The target is a BON domain-containing protein from Kocuria: MTVITRTARPTATPVRDDVLRSLSARGIAVSSADVLSEGREWSVVVSGRPAALTETEVRIAVWNTVLNHTAVHGLPEPVDGVRIRLDG

The starting antibody Fv, with heavy (HC) and light (LC) chains each numbered sequentially, is: VH: EVQLVESGGGLVQPGGSLRLSCATSGFTFSNYWMSWVRQAPGKGLVWIGEVNPDGSKTNYTPSLKDQFTISRDNAKNTLYLQMNSLRAEDTAVYYCTRDPVPTTPSSSDSTEYWGQGTLVTVSS VL: DIQMTQSPSSLSASVGDRVTITCRASQDVLKFLNWYQQKPGKAPKLLIYYAKKLESGVPSRFSGSGSGTDFTFTISSLQPEDIATYYCQQDLSYPYTFGQGTKLEIK

Modelled complex:
């Protein structure tokens, strides 16, 4: 956790941890998740998924999980983007 | 400065094959997904496919999958498009692109880049 | 495949005009919608991603809106250098399909 650059990680956020936990419970492995601009932008790299889920279904699951947990934490929607790469 | 330079285009007979190259510089090539897109003269853009940073995964437009193969050589910072069984409708300018999202966090380099394209003409 | 349909196919406008182009997806693409500009003889350039987020270095006169199936691209005050063909593209579902393009000319 290198903290000096402007985009080095914000301190660990409960929202990010909950998102990763929820995705892991669904069998979706995440190798990287960046939460930028106080939650206004997300960048998520998926490294593994259940064979039953298509790549589109994984993108939708990640997107919904991000939106659901930001809402649960009382945070605004990510208005600057949720970028999702499927590396696995 | 980020540069993507396509090469290998030219005139080819129907049924022929051609390999296009995209030479890259100015960024850490092995951190980025790379893609190919084509545009027939006077027509719109058609996404061909993409390859992940280490070259182990490719995704294609399904109708092109049996005809085209995308690969990369990270030691040479070069992306490739192998085209087989070429037909007249494959005549197009072929562009390589860099996906804006790197596999490792970077504060500054989230820009999508395109090369200037290389023309492939399939004609008898 | 998700089909992307742009309207209009072409338009002419005067410098300073507000220009609006629409894009309709055949299926819900959430906010995974990009807008590209292609000037004659040049490669396309990404202007907007995630329906409304401007790419770095893109002038603020360009904007995007919408979600689901209906999307809008706007130039708030047309400039001479905005002569181009504009394309929408969805990137939710493979293959990442483009609209047919909208050719913008200046009167």
């Amino acid at each position: 956790m290198t903290v000096i650059t402007r985009t080095a990680r914000p301190t660990a956020t409960p929202v990010r941890d909950d998102v990763l936990r929820s995705l892991s419970a669904r069998g979706i492995a995440v190798s990287s998740a960046d939460v930028l601009s106080e939650g206004r932008e997300w960048s998520v790299v998926v490294s593994g998924r259940p064979a039953a889920l298509t790549e589109t279904e994984v993108r939708i699951a990640v997107w919904n999980t991000v939106l659901n947990h930001t809402a649960v934490h009382g945070l605004p929607e990510p208005v600057d983007g949720v970028r999702i790469r499927l590396d696995g | 400065e980020v540069q993507l330079v396509e090469s290998g285009g030219g005139l080819v007979q129907p049924g022929g094959s051609l390999r296009l190259s995209c030479a890259t510089s100015g960024f850490t090539f092995s951190n980025y997904w790379m893609s190919w897109v084509r545009q027939a003269p006077g027509k719109g853009l058609v996404w061909i496919g993409e390859v992940n940073p280490d070259g182990s995964k490719t995704n294609y437009t399904p109708s092109l999958k049996d005809q085209f193969t995308i690969s990369r050589d990270n030691a040479k910072n070069t992306l490739y498009l192998q085209m087989n069984s070429l037909r007249a409708e494959d005549t197009a300018v072929y562009y390589c692109t860099r996906d804006p999202v790197p596999t490792t966090p970077s504060s500054s380099d989230s820009t999508e880049y395109w090369g200037q394209g290389t023309l492939v003409t399939v004609s008898s | 495949d998700i089909q992307m349909t742009q309207s209009p196919s072409s338009l002419s406008a005067s410098v300073g005009d507000r220009v609006t182009i629409t894009c309709r997806a055949s299926q819900d693409v959430l906010k995974f919608l990009n807008w590209y500009q292609q000037k004659p003889g040049k490669a396309p350039k990404l202007l907007i991603y995630y329906a409304k987020k401007l790419e770095s270095g893109v002038p603020s006169r360009f904007s995007g809106s919408g979600s689901g199936t209906d999307f809008t691209f706007t130039i708030s005050s047309l400039q001479p250098e905005d002569i181009a063909t504009y394309y929408c593209q969805q990137d939710l579902s493979y293959p990442y399909t483009f609209g047919q393009g909208t050719k913008l000319e200046i009167k």

All structures and binding outcomes described here are computational predictions, and none has been measured.

The first candidate, LC D91V, is predicted to reduce affinity greatly. LC Asp91, in CDR-L3, only grazes target Arg59, yet with valine there the complex cannot be modelled reliably. So marginal a contact does not explain the loss, although a branched, nonpolar side chain might disturb the loop. The starting design remains the incumbent.

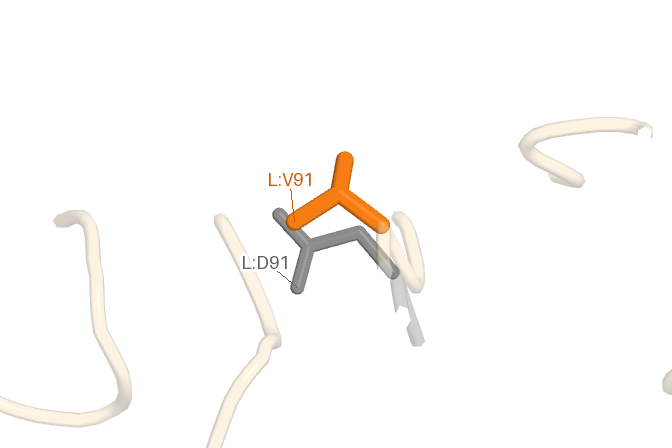
LC D91V, with the old side chain gray and the new one orange; target residues, blue in close-ups, are too distant to appear here. Dashes in these pictures mark polar contacts in a single prediction; a bond that most other predictions lack is treated as absent in the text.

In terms of modelled binding, HC S107G with LC F32V is a large step backward from the incumbent. HC Ser107, in CDR-H3, has no stable target contact, whereas LC Phe32, in CDR-L1, lies against target Trp63 and Ile84. The candidate has no dependable binding mode. Valine probably covers this hydrophobic patch poorly, but glycine could also loosen CDR-H3, and the effects cannot be separated.

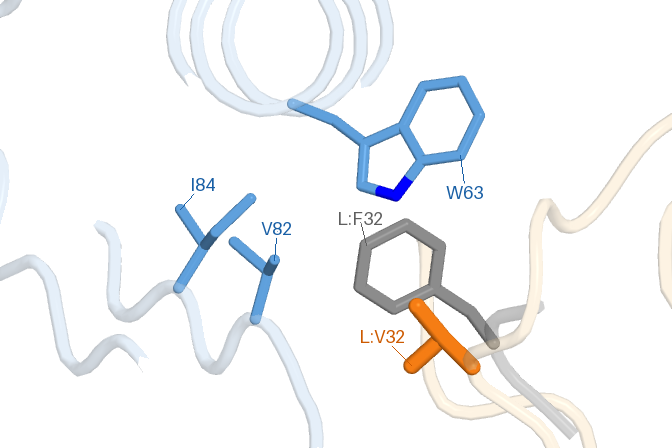
LC F32V, overlaid on the earlier design's pose, with target Trp63, Val82 and Ile84.

The interaction made by the LC K52E, LC Y94F candidate is expected to lose much of its strength. In the incumbent, LC Lys52 of CDR-L2 touches target Val79, while LC Tyr94 of CDR-L3 rests on target Glu55 and hydrogen-bonds to target Arg59. No convincing complex emerges after substitution. Either the charge reversal or the missing hydroxyl could be responsible.

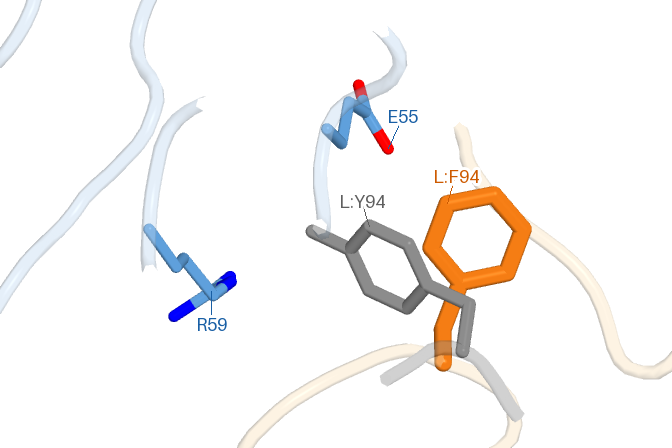
LC Y94F, overlaid on the earlier design's pose, with target Glu55 and Arg59.

Combining HC N59E with LC L92S sharply lowers predicted affinity. HC Asn59, in CDR-H2, only brushes target Glu55. LC Leu92, in CDR-L3, sits against target Thr56 and Arg59 and hydrogen-bonds to the latter through its backbone. The candidate's placement is uncertain. Serine offers less packing surface and glutamate brings an acid near another acid, but neither is tested alone.

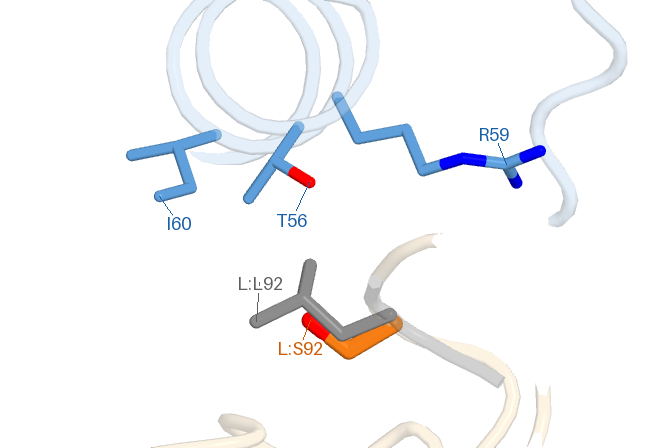
LC L92S, overlaid on the earlier design's pose, with target Thr56, Arg59 and Ile60.

LC D91Y is a major setback for computed binding. The aspartate's faint contact with target Arg59 gives way to a complex with no reliable geometry. Since valine and tyrosine both fare badly, the aspartate's charge or small size may support the local structure of the antibody.

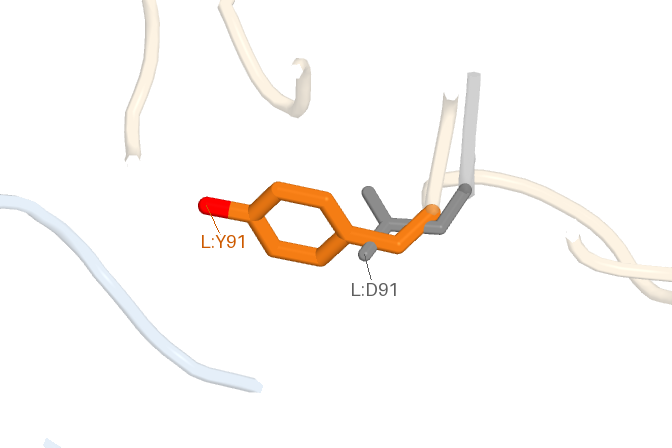
LC D91Y, with no target residue near enough to be drawn.

With LC Y50I, the modelled interaction is far weaker than the incumbent's. LC Tyr50, in CDR-L2, hydrogen-bonds to target Trp63 and lies across target Gly81 and Val82, whereas the isoleucine candidate cannot be placed with confidence. A shorter side chain without a polar group is presumably unable to span this helix and strand.

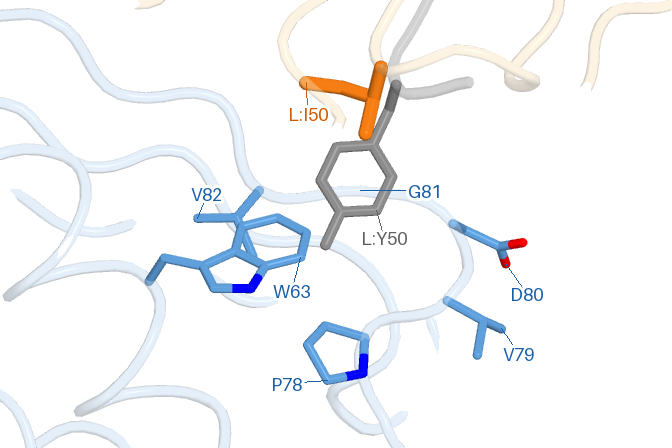
LC Y50I with target Trp63 and the stretch from Pro78 to Val82.

Combining HC N59E with HC S110Y sharply raises predicted affinity. In CDR-H3, HC Ser110 scarcely reaches target Arg83, whereas the longer tyrosine hydrogen-bonds to target Asp34. HC Glu59 turns a marginal contact with target Glu55 into a close approach of like charges. Elsewhere, HC Trp33 gains packing with target Val45 and HC Lys57 with target Gly88, although HC Asp54 nears the acidic target Asp87 and HC Glu50 loses its salt bridge to target Arg85. The added contacts may outweigh the electrostatic costs, but neither substitution can be credited alone. Both are carried forward in the new incumbent.

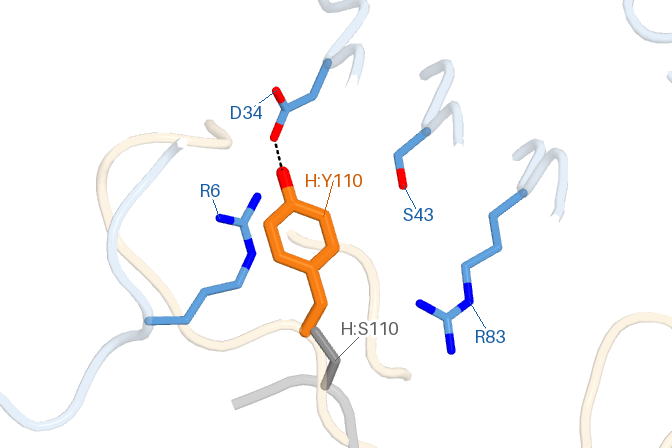
HC S110Y with target Arg6, Asp34, Ser43 and Arg83.

In terms of predicted binding, LC Y50K with LC Y94F falls far behind this incumbent. LC Tyr50 hydrogen-bonds to target Trp63 and touches target Val79 and Gly81; lysine instead lies against Trp63 and Gly81 and bonds to the backbone of target Val82. LC Phe94 retains contact with target Glu55 but loses both the packing and the hydrogen bond with target Arg59. Salt bridges regained by HC Glu50 and Lys57 do not compensate. Both candidates containing Y94F have fared badly, which suggests, without isolating it, a role for the hydroxyl.

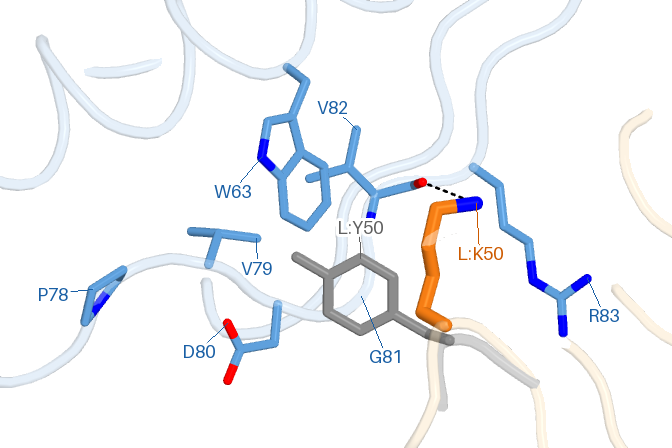
LC Y50K with target Trp63 and the stretch from Pro78 to Arg83.

The interaction made by the HC D99L, HC V101F candidate is computed to weaken greatly. HC Asp99, in CDR-H3, packs and forms a salt bridge with target Arg85, which leucine hardly touches. HC Phe101 keeps the valine's contacts with target Arg83 and Arg85 and adds target Ile84. The lost charge pair is a plausible cause, though crowding by the larger ring cannot be excluded.

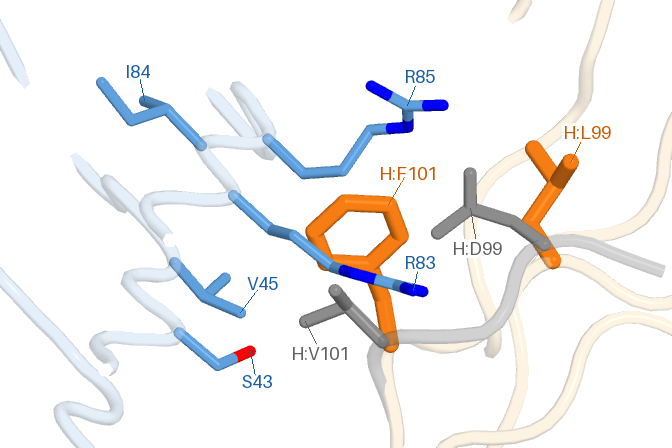
HC V101F and D99L with target Ser43, Val45, Arg83, Ile84 and Arg85.

The framework substitution LC Y49K is predicted to be roughly affinity-neutral. LC Tyr49 hydrogen-bonds to target Glu41 and rests against both it and target Arg83. Lysine forms a salt bridge with Glu41 and still touches Arg83, but puts a positive charge beside it, and the salt bridge from LC Glu55 to that arginine disappears. Attraction and repulsion appear to cancel, and the incumbent is retained.

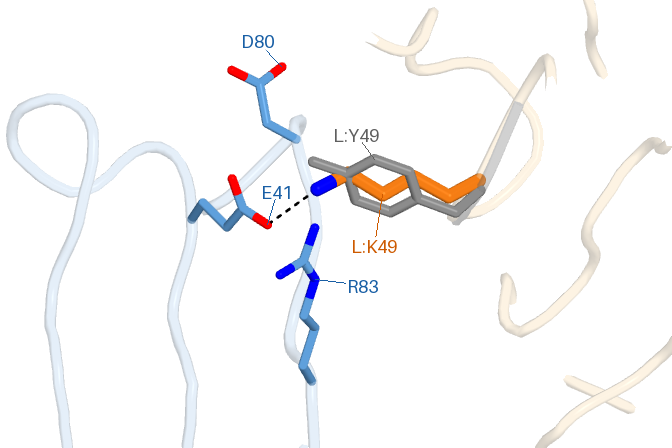
LC Y49K with target Glu41, Asp80 and Arg83.

LC D91Y, now made in the current incumbent, is a step backward in modelled binding. Tyrosine, like aspartate, only skims target Arg59. HC Glu50 recovers its salt bridge with target Arg85, while HC Lys57 leaves target Gly88 and approaches the like-charged target Arg49. The direct contact again offers no explanation, so the cost is probably indirect.

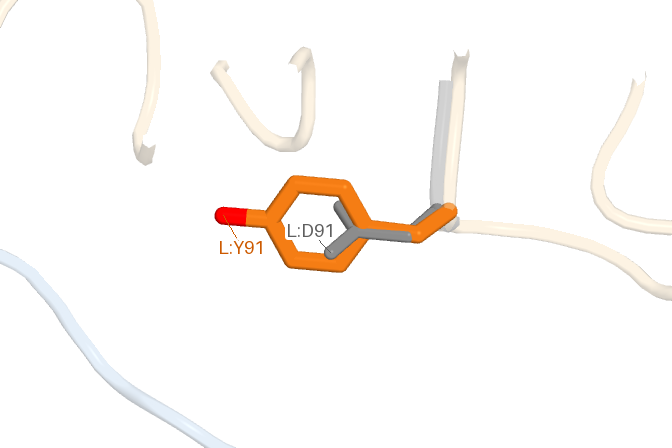
LC D91Y, with no target residue within drawing distance.

The interaction made by the LC Y50R candidate keeps about the incumbent's predicted strength. Arginine gives up the tyrosine's hydrogen bond to target Trp63 and its contacts with target Val79 and Gly81, but lies against Trp63 and bonds to the backbone of target Val82. Its flat, polar guanidinium group may stand in for the phenol as isoleucine cannot. Lysine makes similar contacts, which casts further suspicion on Y94F in the earlier pair. The substitution is not carried forward.

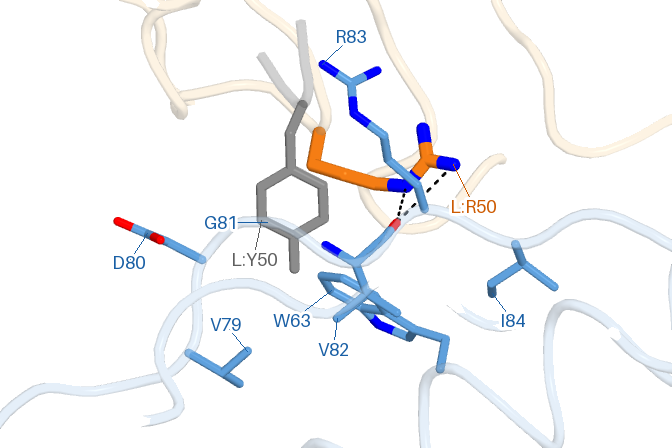
LC Y50R with target Trp63 and the stretch from Val79 to Ile84.

HC K57Y with HC D109Y is expected to be strongly affinity-reducing. In CDR-H2, the packing of HC Lys57 against target Gly88 is exchanged for a tyrosine hydrogen bond to target Glu55. HC position 109, in CDR-H3, makes no persistent contact as either residue. Some contacts form elsewhere, but HC Trp33 loses target Val45 and HC Pro105 loses target Asp34. The heavy-chain loops may be seated less well, through either substitution.

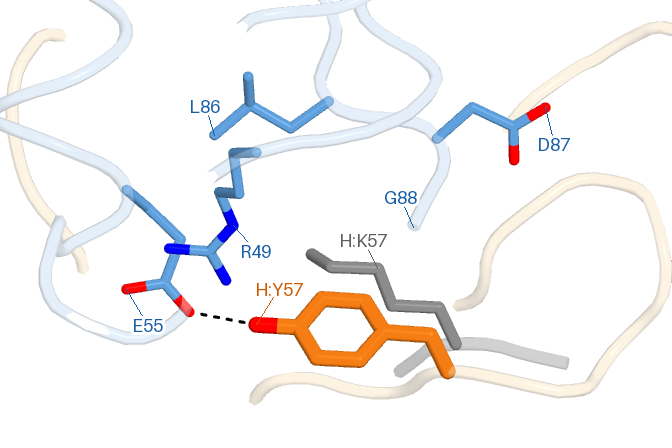
HC K57Y with target Arg49, Glu55, Leu86, Asp87 and Gly88.

In terms of computed binding, HC Y110N is neither a clear gain nor a clear loss. Asparagine forfeits the hydrogen bond to target Asp34 and only brushes target Arg83, much as the original serine does. The tyrosine's bond therefore seems dispensable, and the earlier gain may owe something to HC N59E, although that residue's contacts do not show why. The incumbent keeps HC Tyr110.

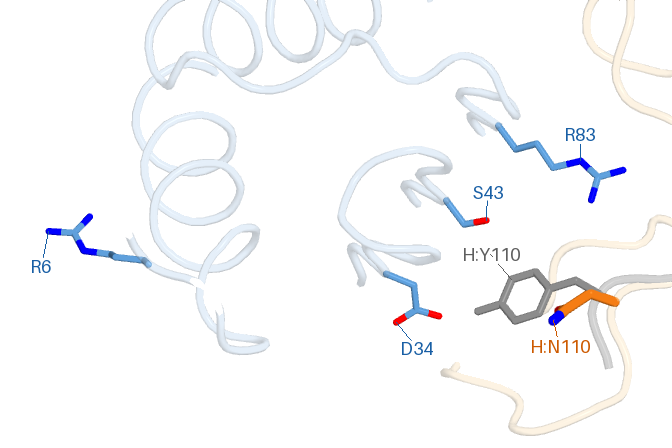
HC Y110N with target Arg6, Asp34, Ser43 and Arg83.

The interaction made by the LC Y96E candidate gains predicted strength over the incumbent. LC Tyr96, in CDR-L3, touches and hydrogen-bonds to target Arg59, whereas glutamate makes no lasting target contact, despite its complementary charge. HC Val101 gains target Ser43, while LC Tyr49 and Tyr50 lose packing with target Glu41 and Val79, respectively. These contacts do not readily explain the gain; the tyrosine may be an imperfect fit. This candidate becomes the incumbent.

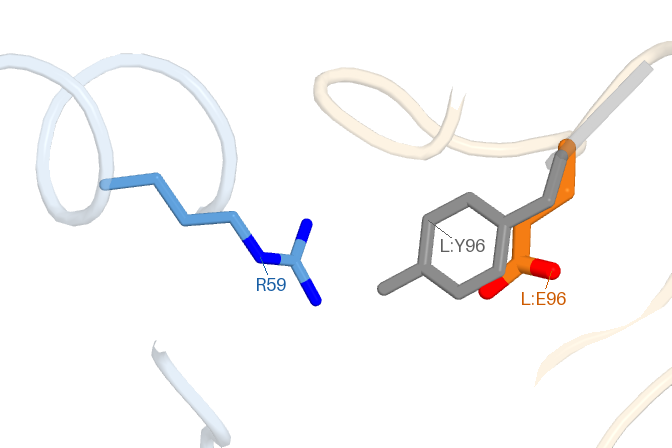
LC Y96E with target Arg59.

LC E96F is predicted to be an affinity-enhancing change. Where glutamate has no stable partner, phenylalanine lies against target Arg59, and HC Trp33 and Asn52 gain hydrogen bonds to the backbone of target Leu86 and Asp87, respectively. Aromatic rings pair well with arginine. Because both replacements outperform tyrosine, one inference is that the ring is useful here but its hydroxyl is poorly accommodated. The substitution is kept.

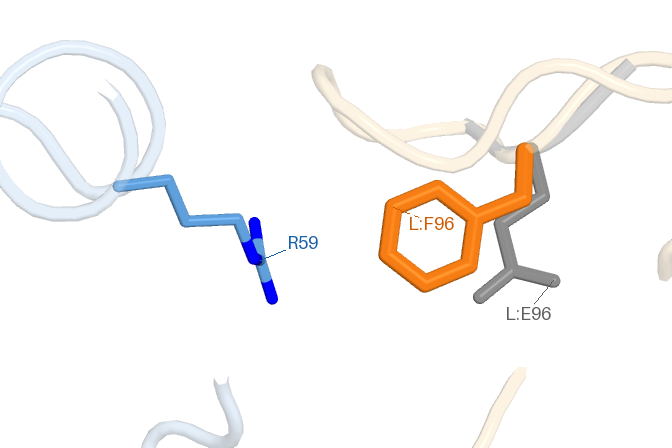
LC E96F with target Arg59.

The best design overall carries HC N59E, HC S110Y and LC Y96F, has a confidently modelled interface, and is predicted to bind far better than the starting design: VH: EVQLVESGGGLVQPGGSLRLSCATSGFTFSNYWMSWVRQAPGKGLVWIGEVNPDGSKTEYTPSLKDQFTISRDNAKNTLYLQMNSLRAEDTAVYYCTRDPVPTTPSSSDYTEYWGQGTLVTVSS VL: DIQMTQSPSSLSASVGDRVTITCRASQDVLKFLNWYQQKPGKAPKLLIYYAKKLESGVPSRFSGSGSGTDFTFTISSLQPEDIATYYCQQDLSYPFTFGQGTKLEIK

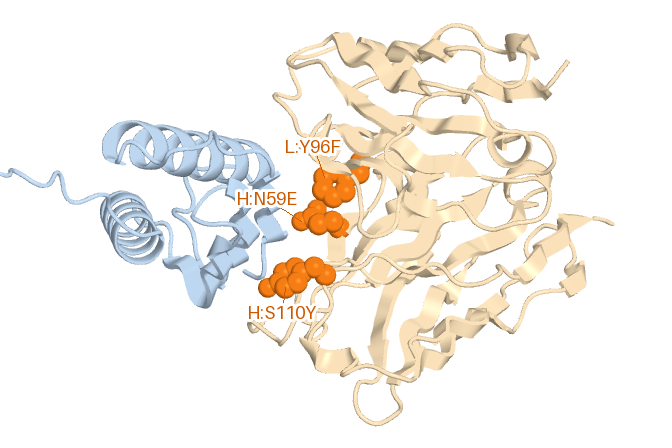
The final complex, with the target pale blue, the binder pale orange and side chains that differ from the start as orange spheres.

The predictions favor a binder that engages both the target's helix, from Glu55 to Trp63, and its C-terminal strand and tail. Around target Arg59, they favor phenylalanine at LC 96 and aspartate, rather than valine or tyrosine, at LC 91. Paired substitutions also argue, less firmly, for the hydroxyl of LC Tyr94 and the bulk of LC Leu92. Target Trp63 appears to suit broad side chains: LC Phe32, and tyrosine or arginine, but not isoleucine, at LC 50.

Along target Arg83 to Gly88, the favored design retains an acid at HC 99 for target Arg85, compact packing from HC Pro100 and Val101, hydrogen bonds from HC Trp33 and Asn52, and contact from HC Lys57. LC Lys53 complements target Glu41 and Asp80. HC Glu59 and Tyr110 are favored as a pair, although asparagine serves about as well at HC 110, as does lysine at LC 49. The predictions discourage shrinking the aromatic residues beside target Trp63 or removing the acid at HC 99, and they do not reward every added hydrogen bond or salt bridge.